# Lab notebook: antibody Fv against a putative quinol monooxygenase

## Starting point

The target was a putative quinol monooxygenase from *Maridesulfovibrio* sp., possibly a single domain of the full protein.

Target sequence: MTARIKAKSGCVDELRARLEKSVGGCAGQEGLLIYYLHQDKDDPALFMVYGHFSSEASYRMHMDSELLRKTYDDIVGLVESLPEVKFWTMLEKTGV

The binder was an antibody Fv, with a heavy chain (HC) and a light chain (LC), each numbered sequentially from its own first residue.

Starting design: VH: EVQLQQSGAELVKPGASVKLSCTASGFTNTSLFIHWVKQRPEQGLEWIGRIHTGSGNTKYDPKFQGKATITADTSSNSAYLQLSSLTSEDTAVYYCSRYRLGIGLDYWGQGTLVTVSA VL: DIQMTQSPSSLSASLGGKVTITCKASQDIISALAWYQHKPGKGPRLLIHYASSLQPGIPSRFSGSGSGRDYSFSISNLEPEDIATYYCLQTAQDLTFGGGTKLEIK

Folding the sequences together gives this model.
Amino acid sequence: MTARIKAKSGCVDELRARLEKSVGGCAGQEGLLIYYLHQDKDDPALFMVYGHFSSEASYRMHMDSELLRKTYDDIVGLVESLPEVKFWTMLEKTGV
Amino acid sequence: EVQLQQSGAELVKPGASVKLSCTASGFTNTSLFIHWVKQRPEQGLEWIGRIHTGSGNTKYDPKFQGKATITADTSSNSAYLQLSSLTSEDTAVYYCSRYRLGIGLDYWGQGTLVTVSA
Amino acid sequence: DIQMTQSPSSLSASLGGKVTITCKASQDIISALAWYQHKPGKGPRLLIHYASSLQPGIPSRFSGSGSGRDYSFSISNLEPEDIATYYCLQTAQDLTFGGGTKLEIK
Repeated sequence: MTARIKAKSGCVDELRARLEKSVGGCAGQEGLLIYYLHQDKDDPALFMVYGHFSSEASYRMHMDSELLRKTYDDIVGLVESLPEVKFWTMLEKTGV
Repeated sequence: EVQLQQSGAELVKPGASVKLSCTASGFTNTSLFIHWVKQRPEQGLEWIGRIHTGSGNTKYDPKFQGKATITADTSSNSAYLQLSSLTSEDTAVYYCSRYRLGIGLDYWGQGTLVTVSA
Repeated sequence: DIQMTQSPSSLSASLGGKVTITCKASQDIISALAWYQHKPGKGPRLLIHYASSLQPGIPSRFSGSGSGRDYSFSISNLEPEDIATYYCLQTAQDLTFGGGTKLEIK
């Protein structure tokens, strides 16, 4: 899973802080294998979350979690548009 | 209490335009994703488009490109749907709804009936 | 551009019975699907989000299931107030409603 999130003008620092807190709070979540926050190197207002889940069920639990619920409610005023979520089939991995 | 209040029923002639309003109250956030949905009795529900009220960013279903224009006024906590070049196919109830990230359309206005008649 | 195929278009059932409605997406929507109840003269009511999660205050006789492209919605122990039109909504990419299912109770 990848999610692209773009900050509204003047909201970059606050959005970053909210996203950092949200990602850090997911530590130890069952079935959440990788959950990494990125900022675009050229556009500081653009963020990307890379998520890797053990199953569709664990992804559904994450999406329904209180932590993510609060994150979405907190950032709605900080973003330009809906987060863009895309799903991927993992074909190959190294390291983990 | 959280509410989406829509403007009253409209009776309009073919070829005219109409502007419908949706006013939000009781929401803690000052920016909302407001969606507009068309409901014809025999056609079910159709998504028209949405606006992010804080940024003004919009998106439309291709079927409503050129027909519908969605705007917002943050000072009045309102979103608007303008329908142009009205025909009998535009006779419907029009709903506004709040999209809650990660959930969907959770709060709905009461609907506004638009009747296009010669 | 996700299409939703909802079936059946209408149902008739007895009080206390059970009905099941299905929605099929044109592509995998990873449980990004909601179910709505719509009664004449009222705005739609969100019943279920994320395929299977009941909204607060919705009776447990309403249920949803499914994954990938195939989703089901069921009402058990049918009551007179369940007379309505029901819709699925995919929320994965923009929004697309299913065609609706008109439920009648005899």

All structures and outcomes below were computed: each effect is a prediction model's judgement of the interface, with no bench experiment behind it. "The reference" means the best design so far.

In the starting model, HC covered target helix residues Y72, D73 and V76 and the loop from V79 to P83. HC F33 lay against V76, V79, S81 and L82, while HC H52, S55 and N57 hydrogen-bonded to the target backbone at V76, V79 and E80. HC R100 formed a salt bridge with target D73. LC covered a neighboring patch: I30 touched E56, Y59 and F87, Y50 touched R60 and M63, and H49 and S53 hydrogen-bonded to D64.

## Trial 1: HC position 101, L to Y

The first candidate carried Y in place of L at position 101 of HC, in CDR-H3, and was predicted to diminish binding. In the reference, L101 sat against target Y72, V76 and P83, a largely greasy surface. With Y101 the model gave no trustworthy placement, so its new contacts can't be read. The larger, partly polar ring may have suited this space poorly. The starting design remained the reference.

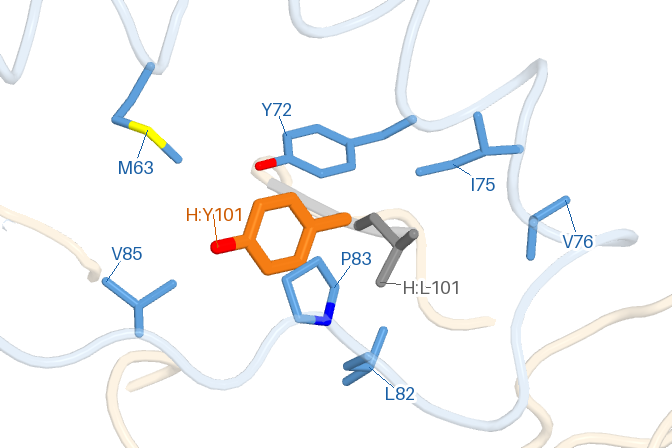
HC L to Y at position 101, with the old side chain in gray, the new one in orange and target residues, including Y72, V76 and P83, in blue. Here and below, any dashes link polar atoms that lie close in one sampled model; the description keeps to bonds found in a majority of the models.

## Trial 2: LC position 30, I to V

Here V replaced I at position 30 of LC, in CDR-L1, and the change was predicted to boost binding. I30 had rested on target E56, Y59 and F87, and V30 touched the same three residues. The replacement removed one carbon and kept the side chain greasy. A slightly smaller group may simply have fitted better, though the unchanged contacts don't show why. This candidate became the reference.

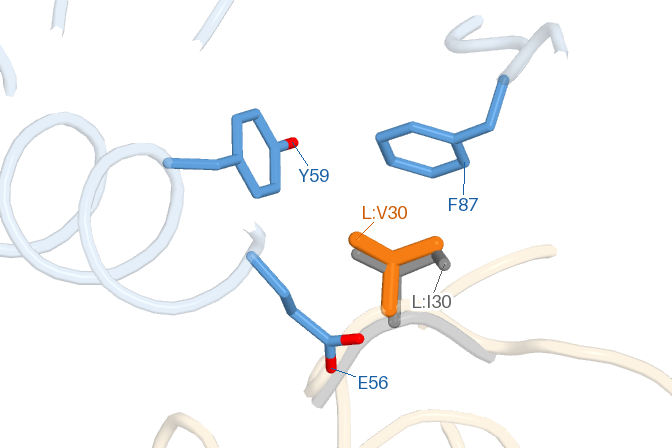
LC I to V at position 30, beside target E56, Y59 and F87.

## Trial 3: HC position 101, L to V

With V30 in place on LC, position 101 of HC was changed from L to V. Predicted binding stayed about level. L101 had touched target Y72, V76 and P83; the shorter V101 kept only Y72. Nearby, HC S31 picked up a contact with V76 while HC N29 lost its own. The smaller side chain probably reached less of the surface, with the shifts around it making up some of the difference. The reference did not change.

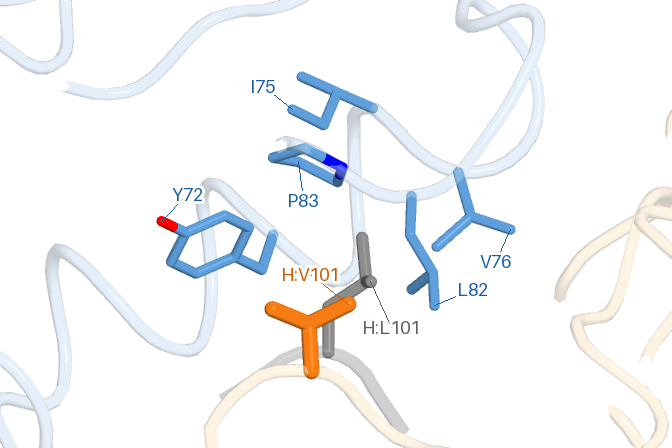
HC L to V at position 101, near target Y72, V76, L82 and P83.

## Trial 4: HC position 33, F to I

This candidate had I instead of F at position 33 of HC, in CDR-H1, and was predicted to diminish binding severely. The F33 ring had spread across target V76, V79, S81 and L82, near the middle of the HC contact area. No reliable pose came back for I33. Since I is also greasy, the likelier loss is the breadth of the flat aromatic ring. The reference stood.

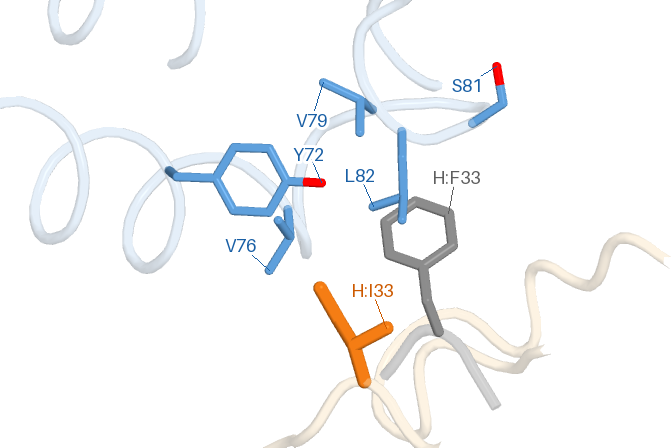
HC F to I at position 33, with target V76, V79, S81 and L82.

## Trial 5: LC position 52, S to Q

Position 52 of LC, in CDR-L2, went from S to Q, a replacement predicted to boost binding. S52 was too short to make more than a glancing approach to target R60, whereas Q52 lay against it. In exchange, a hydrogen bond from the LC G66 backbone to R60 disappeared. The longer, uncharged polar side chain plausibly gave R60 a better partner. The candidate was carried forward as the reference, now with V30 and Q52 on LC.

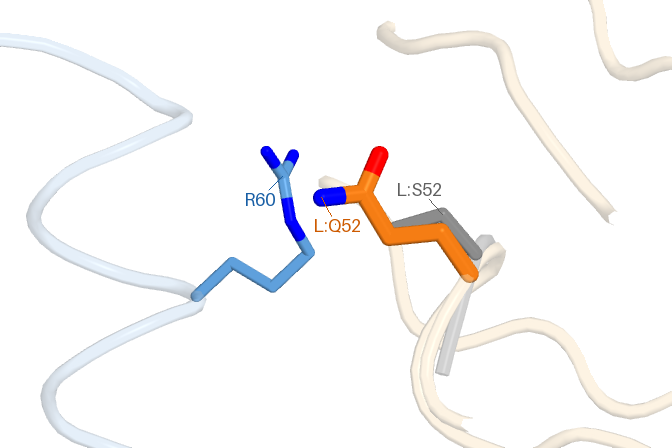
LC S to Q at position 52, beside target R60.

## Trial 6: HC position 101, L to I

Position 101 of HC was tested with I in place of L, and this too was predicted to boost binding. L101 had touched target Y72, V76 and P83; I101 touched Y72 and L82. HC H52 gained a hydrogen bond to the backbone of V79, and HC N29 lost its contact with V76. I has the same number of atoms as L but branches closer to the backbone, which may have suited this spot, though the contacts alone don't settle it. The reference now carried I101 as well.

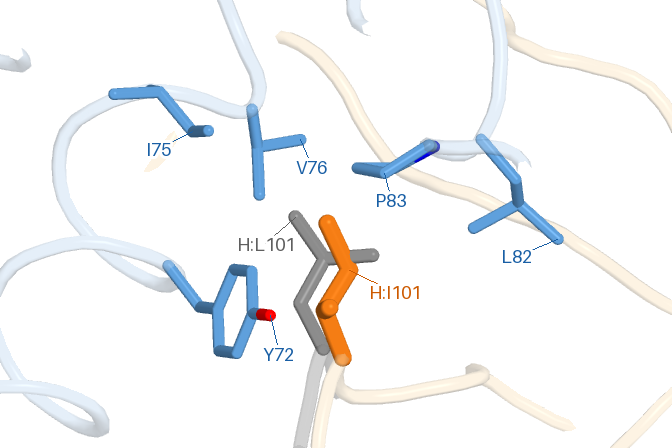
HC L to I at position 101, near target Y72, V76, L82 and P83.

## Trial 7: HC position 55, S to F

The replacement of S by F at position 55 of HC, in CDR-H2, was predicted to diminish binding sharply. S55 had touched target E80 and hydrogen-bonded to its backbone. F cannot make that side-chain hydrogen bond and is far bulkier, a likely reason for the drop. The model offered no dependable pose for F55, and the reference was kept.

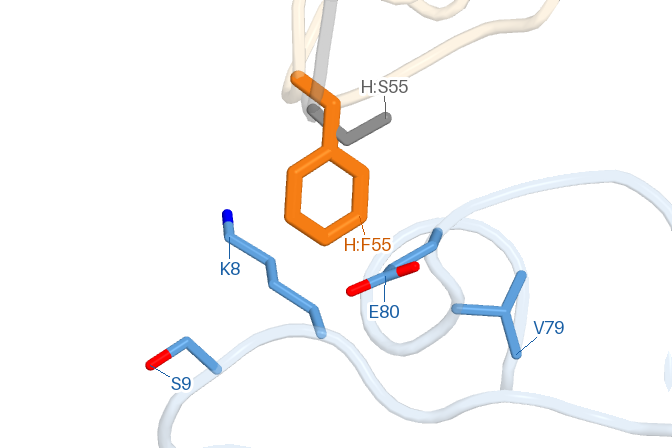
HC S to F at position 55, with target K8, V79 and E80.

## Trial 8: HC position 100, R to K

K took the place of R at position 100 of HC, in CDR-H3, and predicted binding fell a long way. R100 had formed a salt bridge with target D73 while lying against R69, despite their matching positive charges. K keeps the positive charge, so charge alone seems not to have been enough; the broader head group of R may matter. The K100 interface was not modelled with confidence. The reference stayed put.

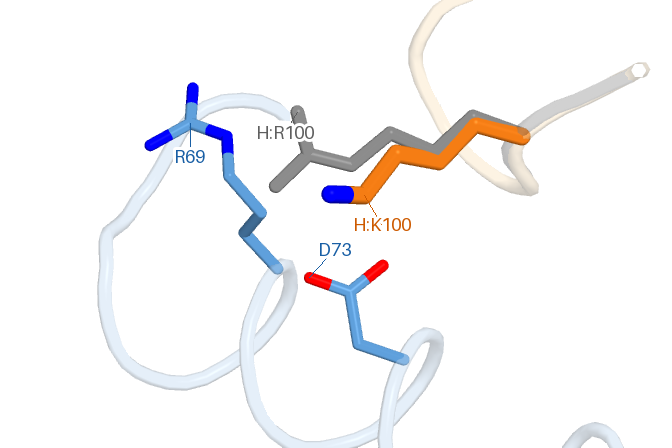
HC R to K at position 100, laid onto the earlier design's pose, with target R69 and D73.

## Trial 9: HC position 31, S to D

At position 31 of HC, in CDR-H1, S gave way to D, with almost no predicted effect on binding. S31 had only brushed target K8, V76 and G77. D31 formed a salt bridge with K8 and settled against V76 and G77. The new charge pair may have been offset by the cost of stripping water from both partners. The candidate was not adopted.

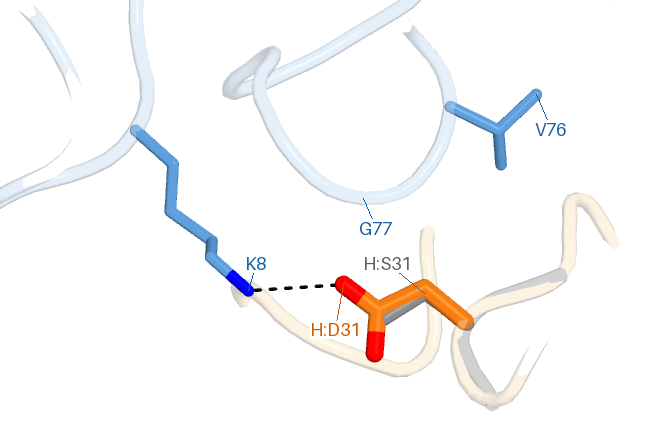
HC S to D at position 31, near target K8, V76 and G77.

## Trial 10: HC position 54, G to F

In this candidate F replaced G at position 54 of HC, in CDR-H2, and was predicted to diminish binding heavily. G54 has no side chain and had come only loosely near target K8. No credible pose emerged for F54. A large ring probably had no room where the loop ran this close to the target. The reference was unchanged.

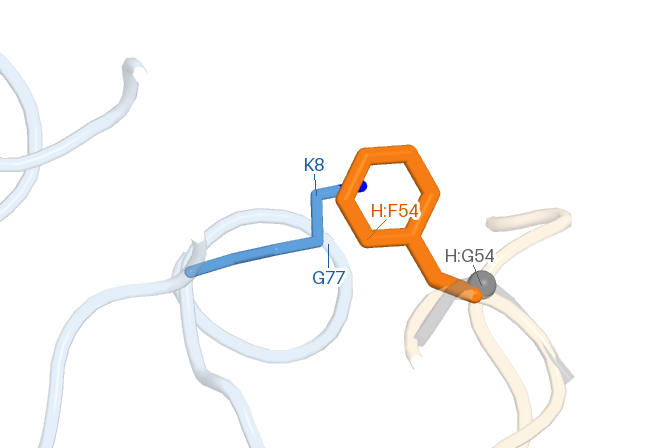
HC G to F at position 54, laid onto the earlier design's pose, with target K8 and G77.

## Trial 11: HC position 50, R to F

Changing R to F at position 50 of HC, in CDR-H2, left predicted binding roughly where it was. R50 had hydrogen-bonded to target S81 and touched L82; F50 kept only L82. Around it, HC S31 gained a contact with V76 and H52 one with E80, while N57 exchanged its contact and hydrogen bond at S81 for a hydrogen bond to the E80 backbone. These gains may have balanced the lost polar contacts. R50 stayed in the reference.

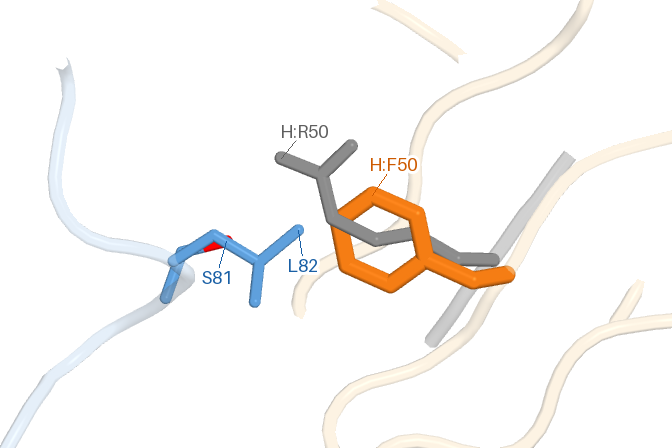
HC R to F at position 50, with target S81 and L82.

## Trial 12: HC position 55, S to E

Position 55 of HC was revisited with E in place of S, and the model predicted diminished binding. S55's hydrogen bond to the target E80 backbone was gone. E55 touched K8 and E80, but its negative charge lay close to that of E80, and this repulsion is a plausible cause. HC N57 again moved its hydrogen bond from S81 to the E80 backbone. The reference held.

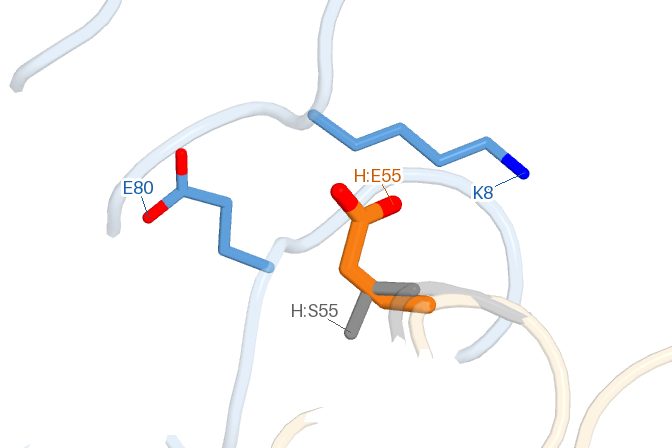
HC S to E at position 55, beside target K8 and E80.

## Trial 13: HC position 101, I to Q

Q was then put in place of I at position 101 of HC, and predicted binding dropped steeply. I101 had rested on target Y72 and L82. Q is similar in length but polar, and burying it against a greasy surface was probably costly. Its contacts could not be modelled reliably. I101 was retained.

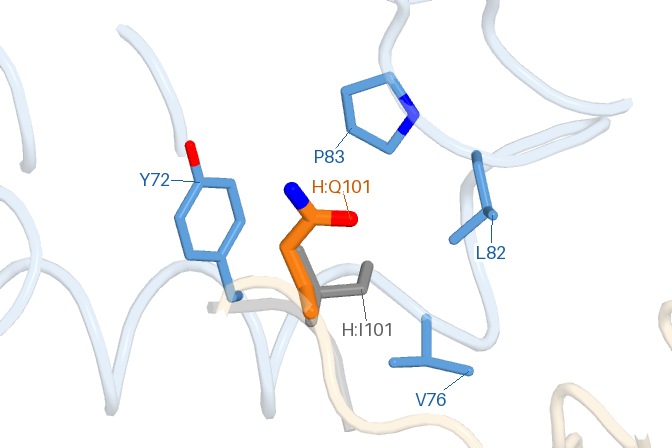
HC I to Q at position 101, laid onto the earlier design's pose, with target Y72, V76, L82 and P83.

## Trial 14: HC position 100, R to D

Position 100 of HC was changed from R to D, which was predicted to diminish binding drastically. R100's salt bridge with target D73 could not survive the switch, since D would set one negative charge facing another. No confident interface was returned for D100. The reference kept R100.

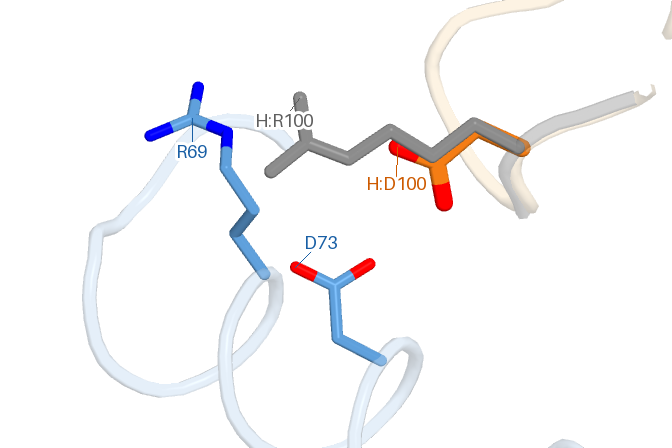
HC R to D at position 100, laid onto the earlier design's pose, with target R69 and D73.

## Trial 15: LC position 53, S to Y

Y replaced S at position 53 of LC, in CDR-L2, to the severe detriment of predicted binding. S53 had hydrogen-bonded to target D64. Y also carries a hydroxyl, so its much greater size is the likelier problem. The model could not place Y53 convincingly, and the reference was left as it was.

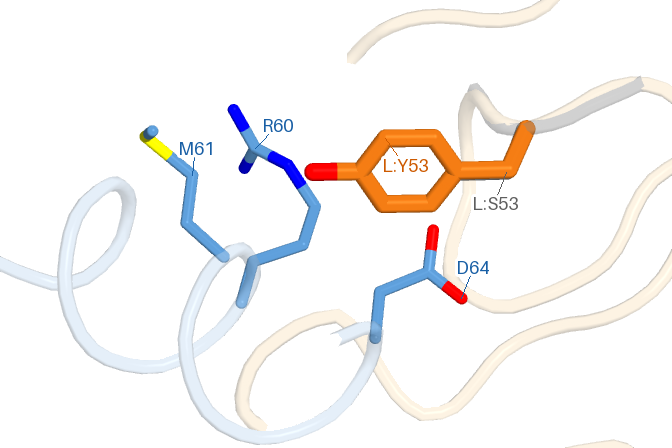
LC S to Y at position 53, laid onto the earlier design's pose, with target R60, M61 and D64.

## The final design

The best design carried three replacements: I to V at position 30 and S to Q at position 52 of LC, and L to I at position 101 of HC. It was predicted to bind far better than the starting design, with moderate confidence in the modelled interface.

Final design: VH: EVQLQQSGAELVKPGASVKLSCTASGFTNTSLFIHWVKQRPEQGLEWIGRIHTGSGNTKYDPKFQGKATITADTSSNSAYLQLSSLTSEDTAVYYCSRYRIGIGLDYWGQGTLVTVSA VL: DIQMTQSPSSLSASLGGKVTITCKASQDIVSALAWYQHKPGKGPRLLIHYAQSLQPGIPSRFSGSGSGRDYSFSISNLEPEDIATYYCLQTAQDLTFGGGTKLEIK

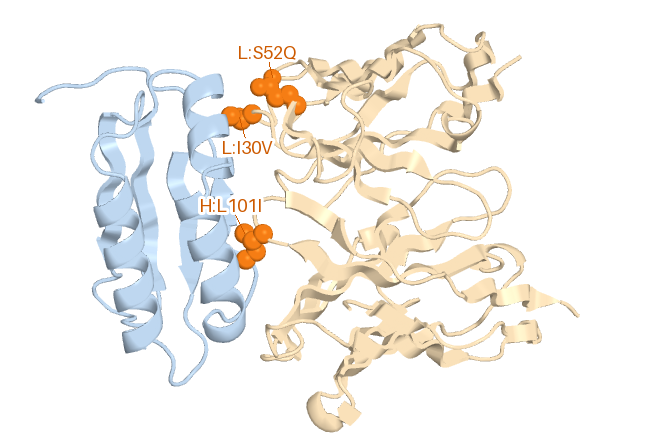
The whole final complex, with the target in pale blue, the binder in pale orange and the side chains that differ from the start as orange spheres.

## What this target wants from a binder

The predictions favor a broad aromatic ring at HC position 33, against V76, S81 and L82; I was not a substitute. At HC 100 they favor R specifically, paired with D73, since K and D both fell far. HC 101, facing Y72 and L82, wants a mid-sized greasy side chain: I did best, V matched L, and Y and Q did worse.

Near E80, HC 55 should stay small and able to hydrogen-bond to the backbone; bulk and negative charge were both unfavorable. HC 54 is best left as G. HC 31 and 50 looked tolerant in the single replacement tried at each.

On the LC side, V at position 30 suits the E56, Y59 and F87 patch, and Q at 52 suits R60. Position 53 should remain small beside D64. The main things to avoid are large rings in tight loops, polar groups against the greasy surface at HC 101, and negative charge facing D73 or E80.